# Mutating a nanobody against Arabidopsis defensin-like protein 233

The nanobody covers a surface of strands and adjoining loops, edged by a helix, on putative defensin-like protein 233 from Arabidopsis thaliana. Leucines and a tryptophan lie here among threonines and charged side chains. All structures and outcomes below are computed predictions, with no experimental check.

Target sequence: GAPPQDCWNLVTFPAKCGIHGKKKCFKEMESKYQQRFLQCTCKNLKPEPKSPKDEHDCTCQRANPYECNS

Starting binder: EVQLVESGGGLVQPGGSLRLSCAASGFTLSEYAMSWVRQAPGKGLEWIGRIYHDGETKYNPSLKSLVTISRDNSKNTLYLQMNSLRAEDTATYYCARGRGRVGSPDGADSRYDYWGQGTTVTVSS

Backbone model:
Amino acid sequence: GAPPQDCWNLVTFPAKCGIHGKKKCFKEMESKYQQRFLQCTCKNLKPEPKSPKDEHDCTCQRANPYECNS
Amino acid sequence: EVQLVESGGGLVQPGGSLRLSCAASGFTLSEYAMSWVRQAPGKGLEWIGRIYHDGETKYNPSLKSLVTISRDNSKNTLYLQMNSLRAEDTATYYCARGRGRVGSPDGADSRYDYWGQGTTVTVSS
Repeated sequence: GAPPQDCWNLVTFPAKCGIHGKKKCFKEMESKYQQRFLQCTCKNLKPEPKSPKDEHDCTCQRANPYECNS
Repeated sequence: EVQLVESGGGLVQPGGSLRLSCAASGFTLSEYAMSWVRQAPGKGLEWIGRIYHDGETKYNPSLKSLVTISRDNSKNTLYLQMNSLRAEDTATYYCARGRGRVGSPDGADSRYDYWGQGTTVTVSS
């Protein structure tokens, strides 16, 4: 088996979370990594002073427990 | 120019506590989302937590009960408090600024704009 890996991913995506940020994060993470996630939360970032773009963080738990310490 | 300097690492016994510091220069810390990450010997990067411009913190839930992130805006310094340390917490700890991409399924891609040099914590009896 592979060495222990982080069960939780934090990934930044463009745009704001919107009213369905949790659902948006599931879709974005599943599309990016081609796997399912158990939980996700969404948090908007403040645009950086020199790069005024809307962005959000997705914080999600991977569905495969064998890649995480339990 | 942007610099991040971690300090406070060292040898600690299991069950002990340690506070790490990250001194930032070249930018105002509270204007950016900041992260703590760690790397155990021979392992990939693991996300610990992140503090946002508004002071909200988010933690890797596997570590949430053991760690606390704080900052002192007057000193432009980020902190990581770690409690109940175990041997598996032995790692180099980094603070980072910018977009997060830690623990990627496609091969441990870590993409923060700026990283510190790291400070090493060894948990051993």

At the start, the binder's CDR2 faces target Lys43 and Asp57, its framework Trp47 rests on target Trp8, Leu10 and Thr59, and CDR1 meets the target loop around Pro49. CDR3 stretches from target Glu55 and Thr12 toward the helix.

1. Predicted engagement of the target by the R50Y variant wanes sharply. Binder Arg50, in CDR2, lies against target Leu10 and forms a salt bridge with target Asp57, whereas the tyrosine variant finds no reliable placement. A ring could cover the leucine, but it cannot supply the charge that probably anchors this region. Arginine stays.

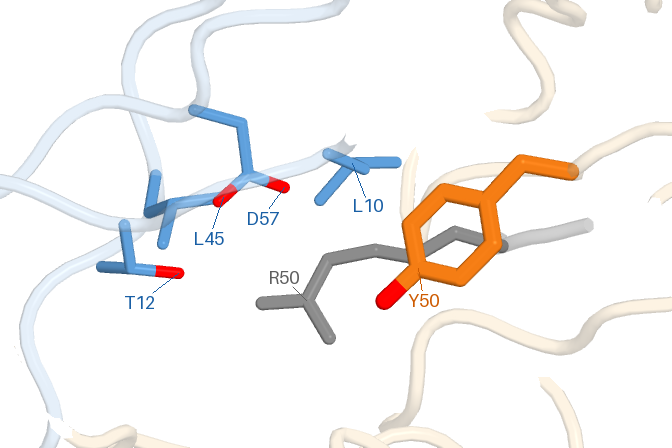
R50Y with target Leu10, Thr12, Leu45 and Asp57, showing the old side chain in gray, the new in orange and target residues in blue. Only one of the repeated predictions is pictured each time, with dashes for its possible hydrogen bonds; the text counts only contacts that most of the models share.

2. K58Y seems to leave predicted affinity intact. Binder Lys58, in CDR2, hydrogen-bonds to target Thr41, while tyrosine leans on target Thr41 and Lys43. The added packing may offset the lost bond, though contacts elsewhere change too. The mutation is not kept.

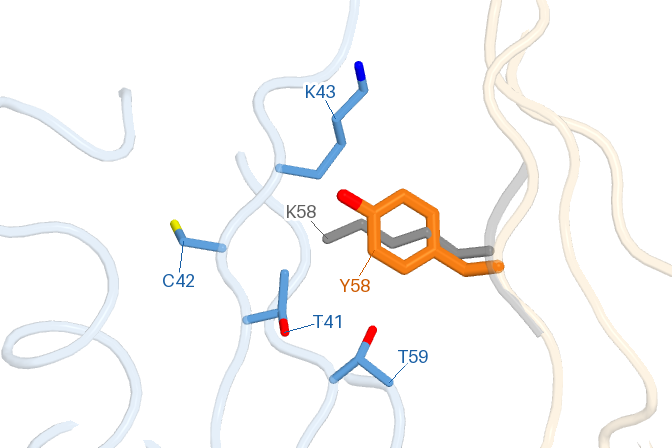
K58Y with target Thr41, Cys42, Lys43 and Thr59.

3. Computed affinity after V102N stands about level with that of the working design. Binder Val102, in CDR3, bonds through its backbone to target Asn9; asparagine only grazes target Lys32. In the shifted pose, binder Arg99 gains a salt bridge to target Glu48, perhaps compensating. Valine is retained.

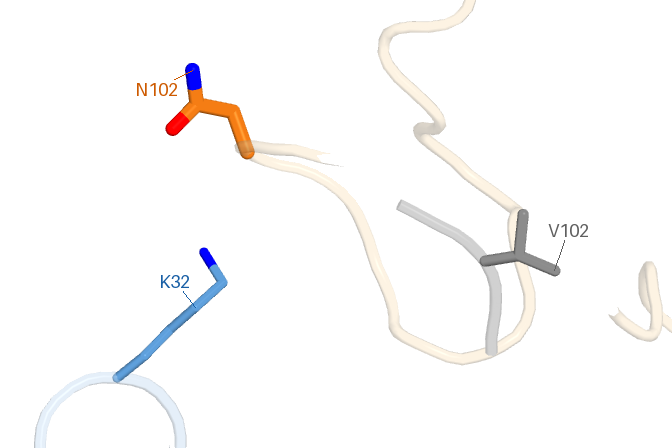
V102N near target Lys32, with the old binder overlaid on the new pose.

4. The predicted binding outcome for E56N, compared with the working design, is a large loss. Binder Glu56, in CDR2, lies along target Lys43 and pairs with its charge. With neutral asparagine the binder has no dependable pose, which suggests that the salt bridge matters. Glutamate stays.

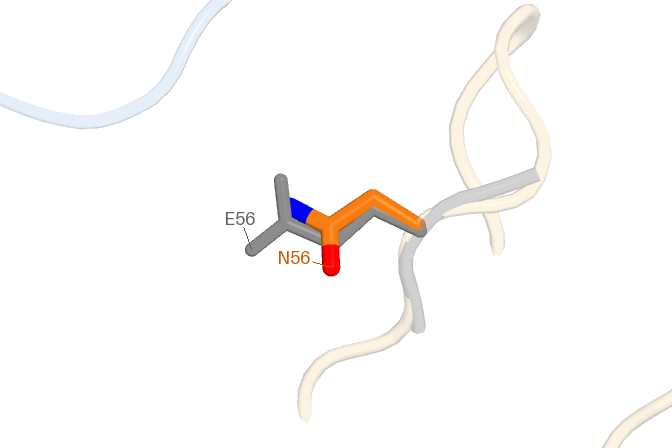
E56N, with the old binder overlaid on the new pose and no target residue near enough to draw.

5. If the binder is given E56D/G98R/G100I, it is expected to bind the target far worse. No convincing pose remains. At binder position 56, aspartate keeps the charge but may fall short of target Lys43. In CDR3, Gly98 skims target Glu48 and Gly100 bonds backbone to backbone with target Thr12, so bulky replacements could distort a closely fitted loop. These effects cannot be separated, and all three mutations are dropped.

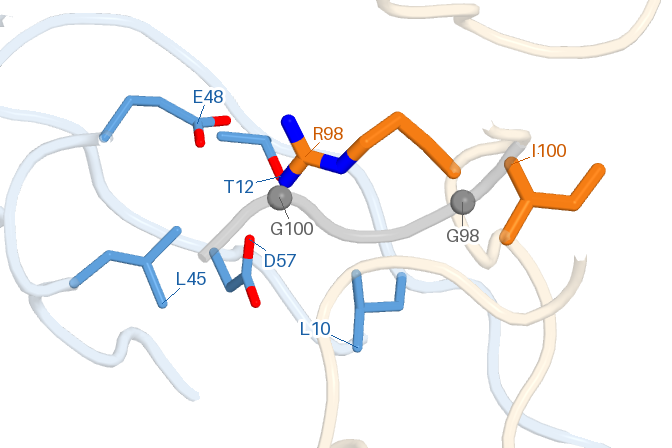
G98R/G100I with target Leu10, Thr12, Leu45, Glu48 and Asp57, the old binder overlaid on the new pose.

6. Should H53Q/R99H/P105F be adopted, the target is predicted to be held more tightly. Binder Gln53 keeps histidine's packing against target Lys46 and adds a hydrogen bond to its backbone. Binder Arg99 rests on target Thr12 and forms a salt bridge with target Glu55; histidine instead hydrogen-bonds to that glutamate and reaches target Leu45, Lys46 and Glu48. Binder Phe105 gives up proline's contacts with target Tyr33 and Gln35. As the pose shifts, binder Arg50 also gains a bond to target Thr12. The new hydrogen bonds may explain the gain, but no single mutation can claim it. All three enter the working design.

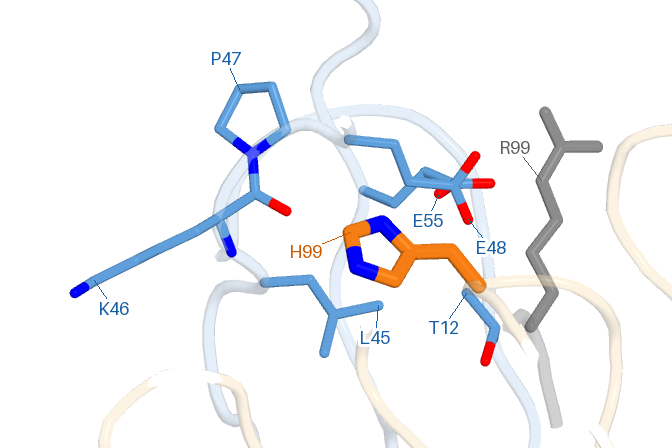
R99H with target Thr12, Leu45, Lys46, Glu48 and Glu55.

7. Modelled engagement by the R101I variant persists essentially unchanged. Binder Arg101, in CDR3, touches target Val11 but sits near the like charge of target Lys32. Isoleucine removes that repulsion and meets target Leu10 through packing and a backbone hydrogen bond. However, binder Arg50 and His99 lose bonds to target Thr12 and Glu48 respectively, possibly cancelling the benefit. Arginine remains.

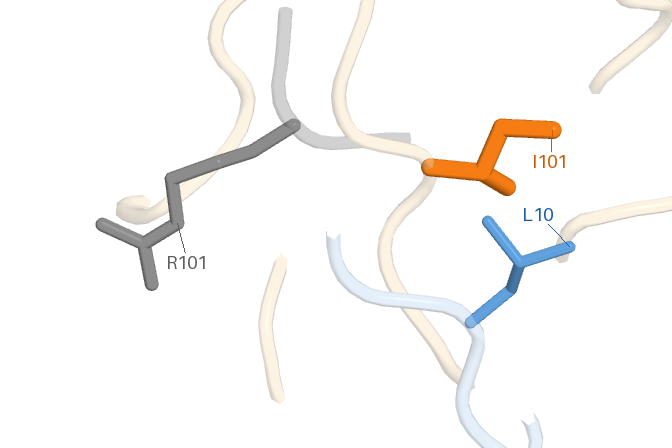
R101I beside target Leu10, with the old binder overlaid on the new pose.

8. K58F seems to diminish predicted affinity. Binder Lys58 now hydrogen-bonds to target Thr41 and Thr59. Phenylalanine still rests against the latter in a shifted pose, but has no polar group to offer either hydroxyl. That may be why it fares poorly where tyrosine, in the starting design, is tolerated. The mutation is discarded.

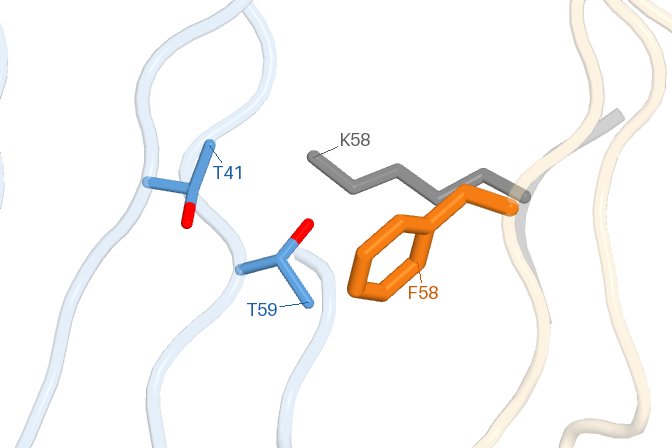
K58F with target Thr41 and Thr59.

9. Computed affinity after R101H stands roughly level with that of the working design. Binder residue 101 trades packing on target Val11 for packing and a hydrogen bond with target Glu55. The pose moves, and binder Lys58 loses its bond to target Thr59. This again looks like an even exchange, and arginine stays.

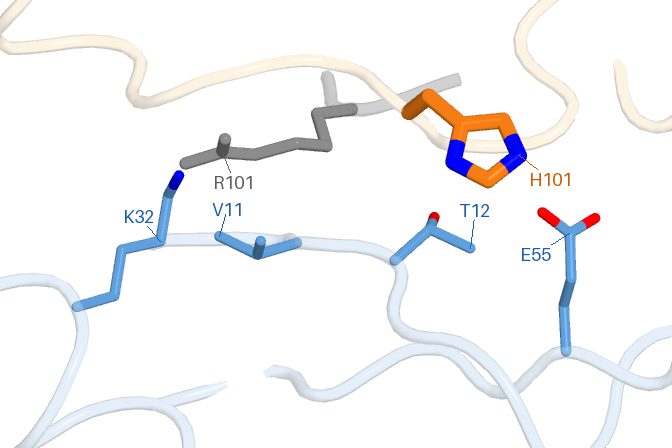
R101H with target Val11, Thr12, Lys32 and Glu55.

10. For Y52K, the predicted binding outcome against the working design is a heavy loss. Binder Tyr52, in CDR2, lays its ring across target Lys43 and Leu45 and hydrogen-bonds to target Asp57. The lysine variant cannot be placed with confidence. Although lysine could pair with the aspartate, it lacks the broad ring and may repel target Lys43. Tyrosine is kept.

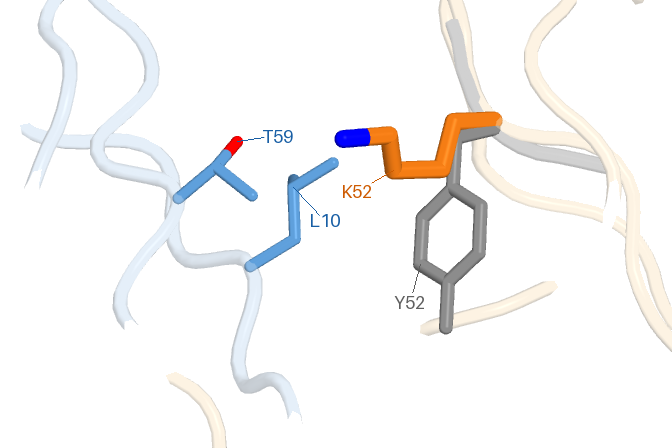
Y52K with target Leu10 and Thr59, the old binder overlaid on the new pose.

11. Given E31Q, the binder is expected to bind the target worse. Glutamate and glutamine at this CDR1 position both lie against target Pro49, so the local contact does not explain the result. The pose shifts and binder Lys58 loses hold of target Thr59, which may contribute. Glutamate stays.

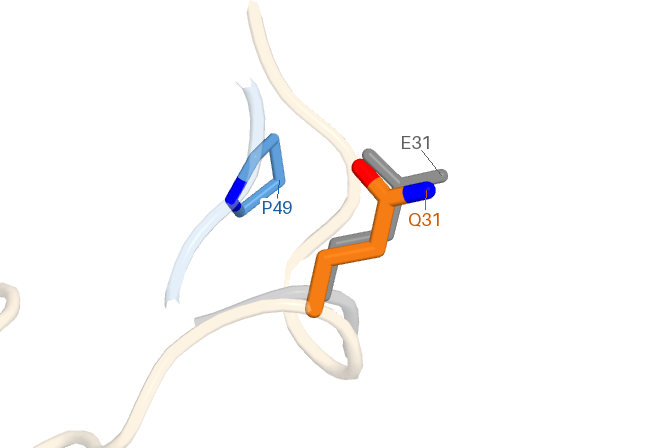
E31Q beside target Pro49.

12. Should H99R/V102I/F105P be adopted, the target is predicted to be held about equally tightly. Binder Arg99 replaces histidine's hydrogen bonds with salt bridges to target Glu48 and Glu55. Binder residue 102 swaps packing on target Leu10 for a backbone bond to it, and binder Pro105 reaches target Arg62, where phenylalanine has no stable partner. The acidic patch appears to accept either arginine or histidine, although the other mutations could mask a difference. None is carried forward.

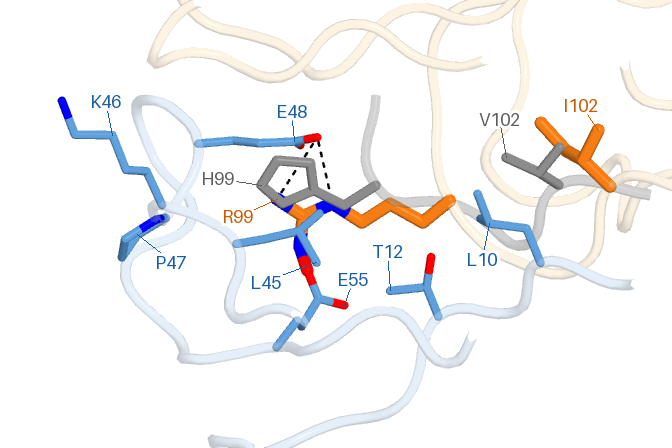
H99R/V102I with target Leu10, Thr12, Leu45, Glu48 and Glu55.

13. Predicted engagement by the K58N variant intensifies. Binder Asn58 keeps the hydrogen bond to target Thr59 but gives up lysine's packing there and its bond to target Thr41. The contacts alone do not explain the gain; perhaps a short, neutral, polar side chain fits the shifted pose more easily. Asparagine joins the working design.

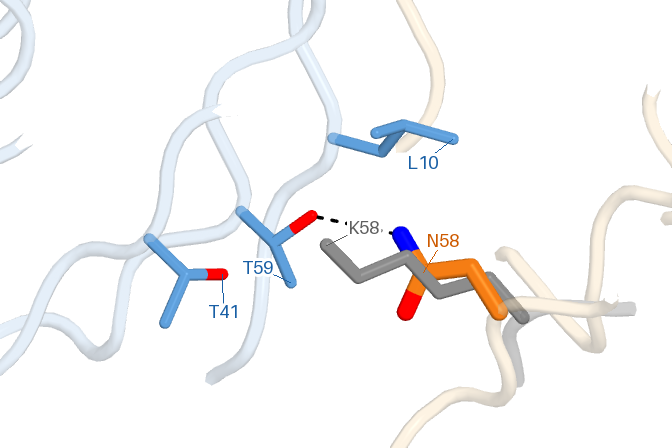
K58N with target Leu10, Thr41 and Thr59.

14. Q53Y seems to diminish computed affinity greatly. Binder Gln53 bonds to the backbone of target Lys46. Tyrosine bonds instead to the backbone of target Pro47 and spreads over target Lys46, Glu48 and Pro49. The pose shifts, and binder Glu31 and Tyr32 lose their original packing on this loop, so the ring probably wins its contacts by displacing CDR1. Glutamine stays.

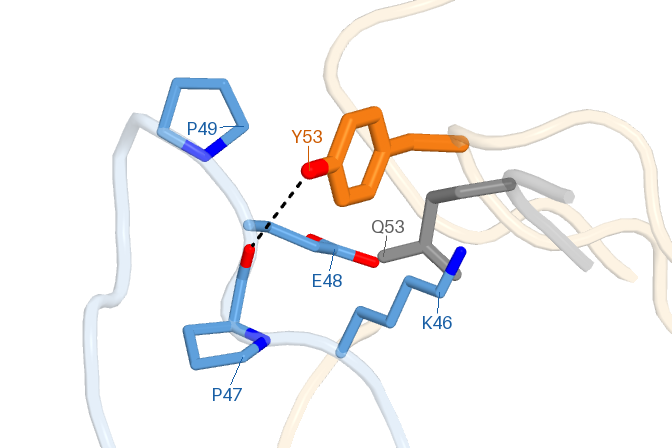
Q53Y with target Lys46, Pro47, Glu48 and Pro49.

15. Predicted affinity after F105P stands slightly above that of the working design. Binder Phe105 only brushes target Tyr33 and Ser70, and the restored proline makes no lasting contact. As the pose adjusts, binder Val102 settles against target Lys32, while binder Trp47 leaves target Trp8. The small benefit may be indirect, through proline stiffening CDR3. The mutation is kept.

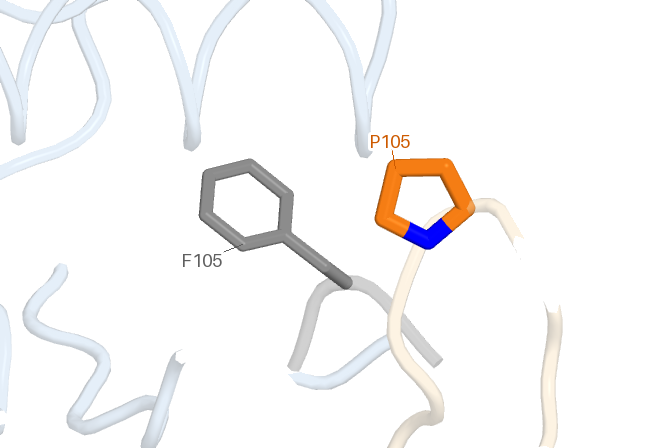
F105P, with the old binder overlaid on the new pose and no target residue near enough to draw.

The best design overall carries H53Q/K58N/R99H. It is predicted to bind far better than the starting design, although confidence in its modelled interface is only moderate.

Final binder: EVQLVESGGGLVQPGGSLRLSCAASGFTLSEYAMSWVRQAPGKGLEWIGRIYQDGETNYNPSLKSLVTISRDNSKNTLYLQMNSLRAEDTATYYCARGHGRVGSPDGADSRYDYWGQGTTVTVSS

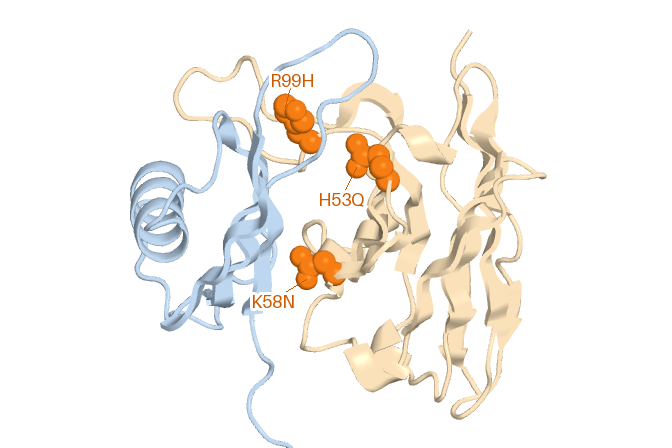
The final complex, with the target pale blue, the binder pale orange and the H53Q/K58N/R99H side chains as orange spheres.

The predictions favor an interface built on the binder's CDR2: positive Arg50 against target Asp57, aromatic Tyr52 over target Lys43 and Leu45, and acidic Glu56 paired with target Lys43. Around this core they favor modest polar side chains, with binder Gln53 at the backbone of target Lys46 and binder Asn58 at target Thr59. Binder position 99 suits a hydrogen-bond donor for target Glu55, either histidine or apparently arginine. Framework Trp47 covers target Leu10 but is untested, and binder position 31 does better with glutamate than glutamine. Binder positions 101 and 102 tolerate the substitutions tried, while 105 slightly prefers proline to phenylalanine. The predictions argue against removing the core's charges or its ring, putting a purely nonpolar ring at binder position 58, or adding bulk at binder position 53 that competes with CDR1.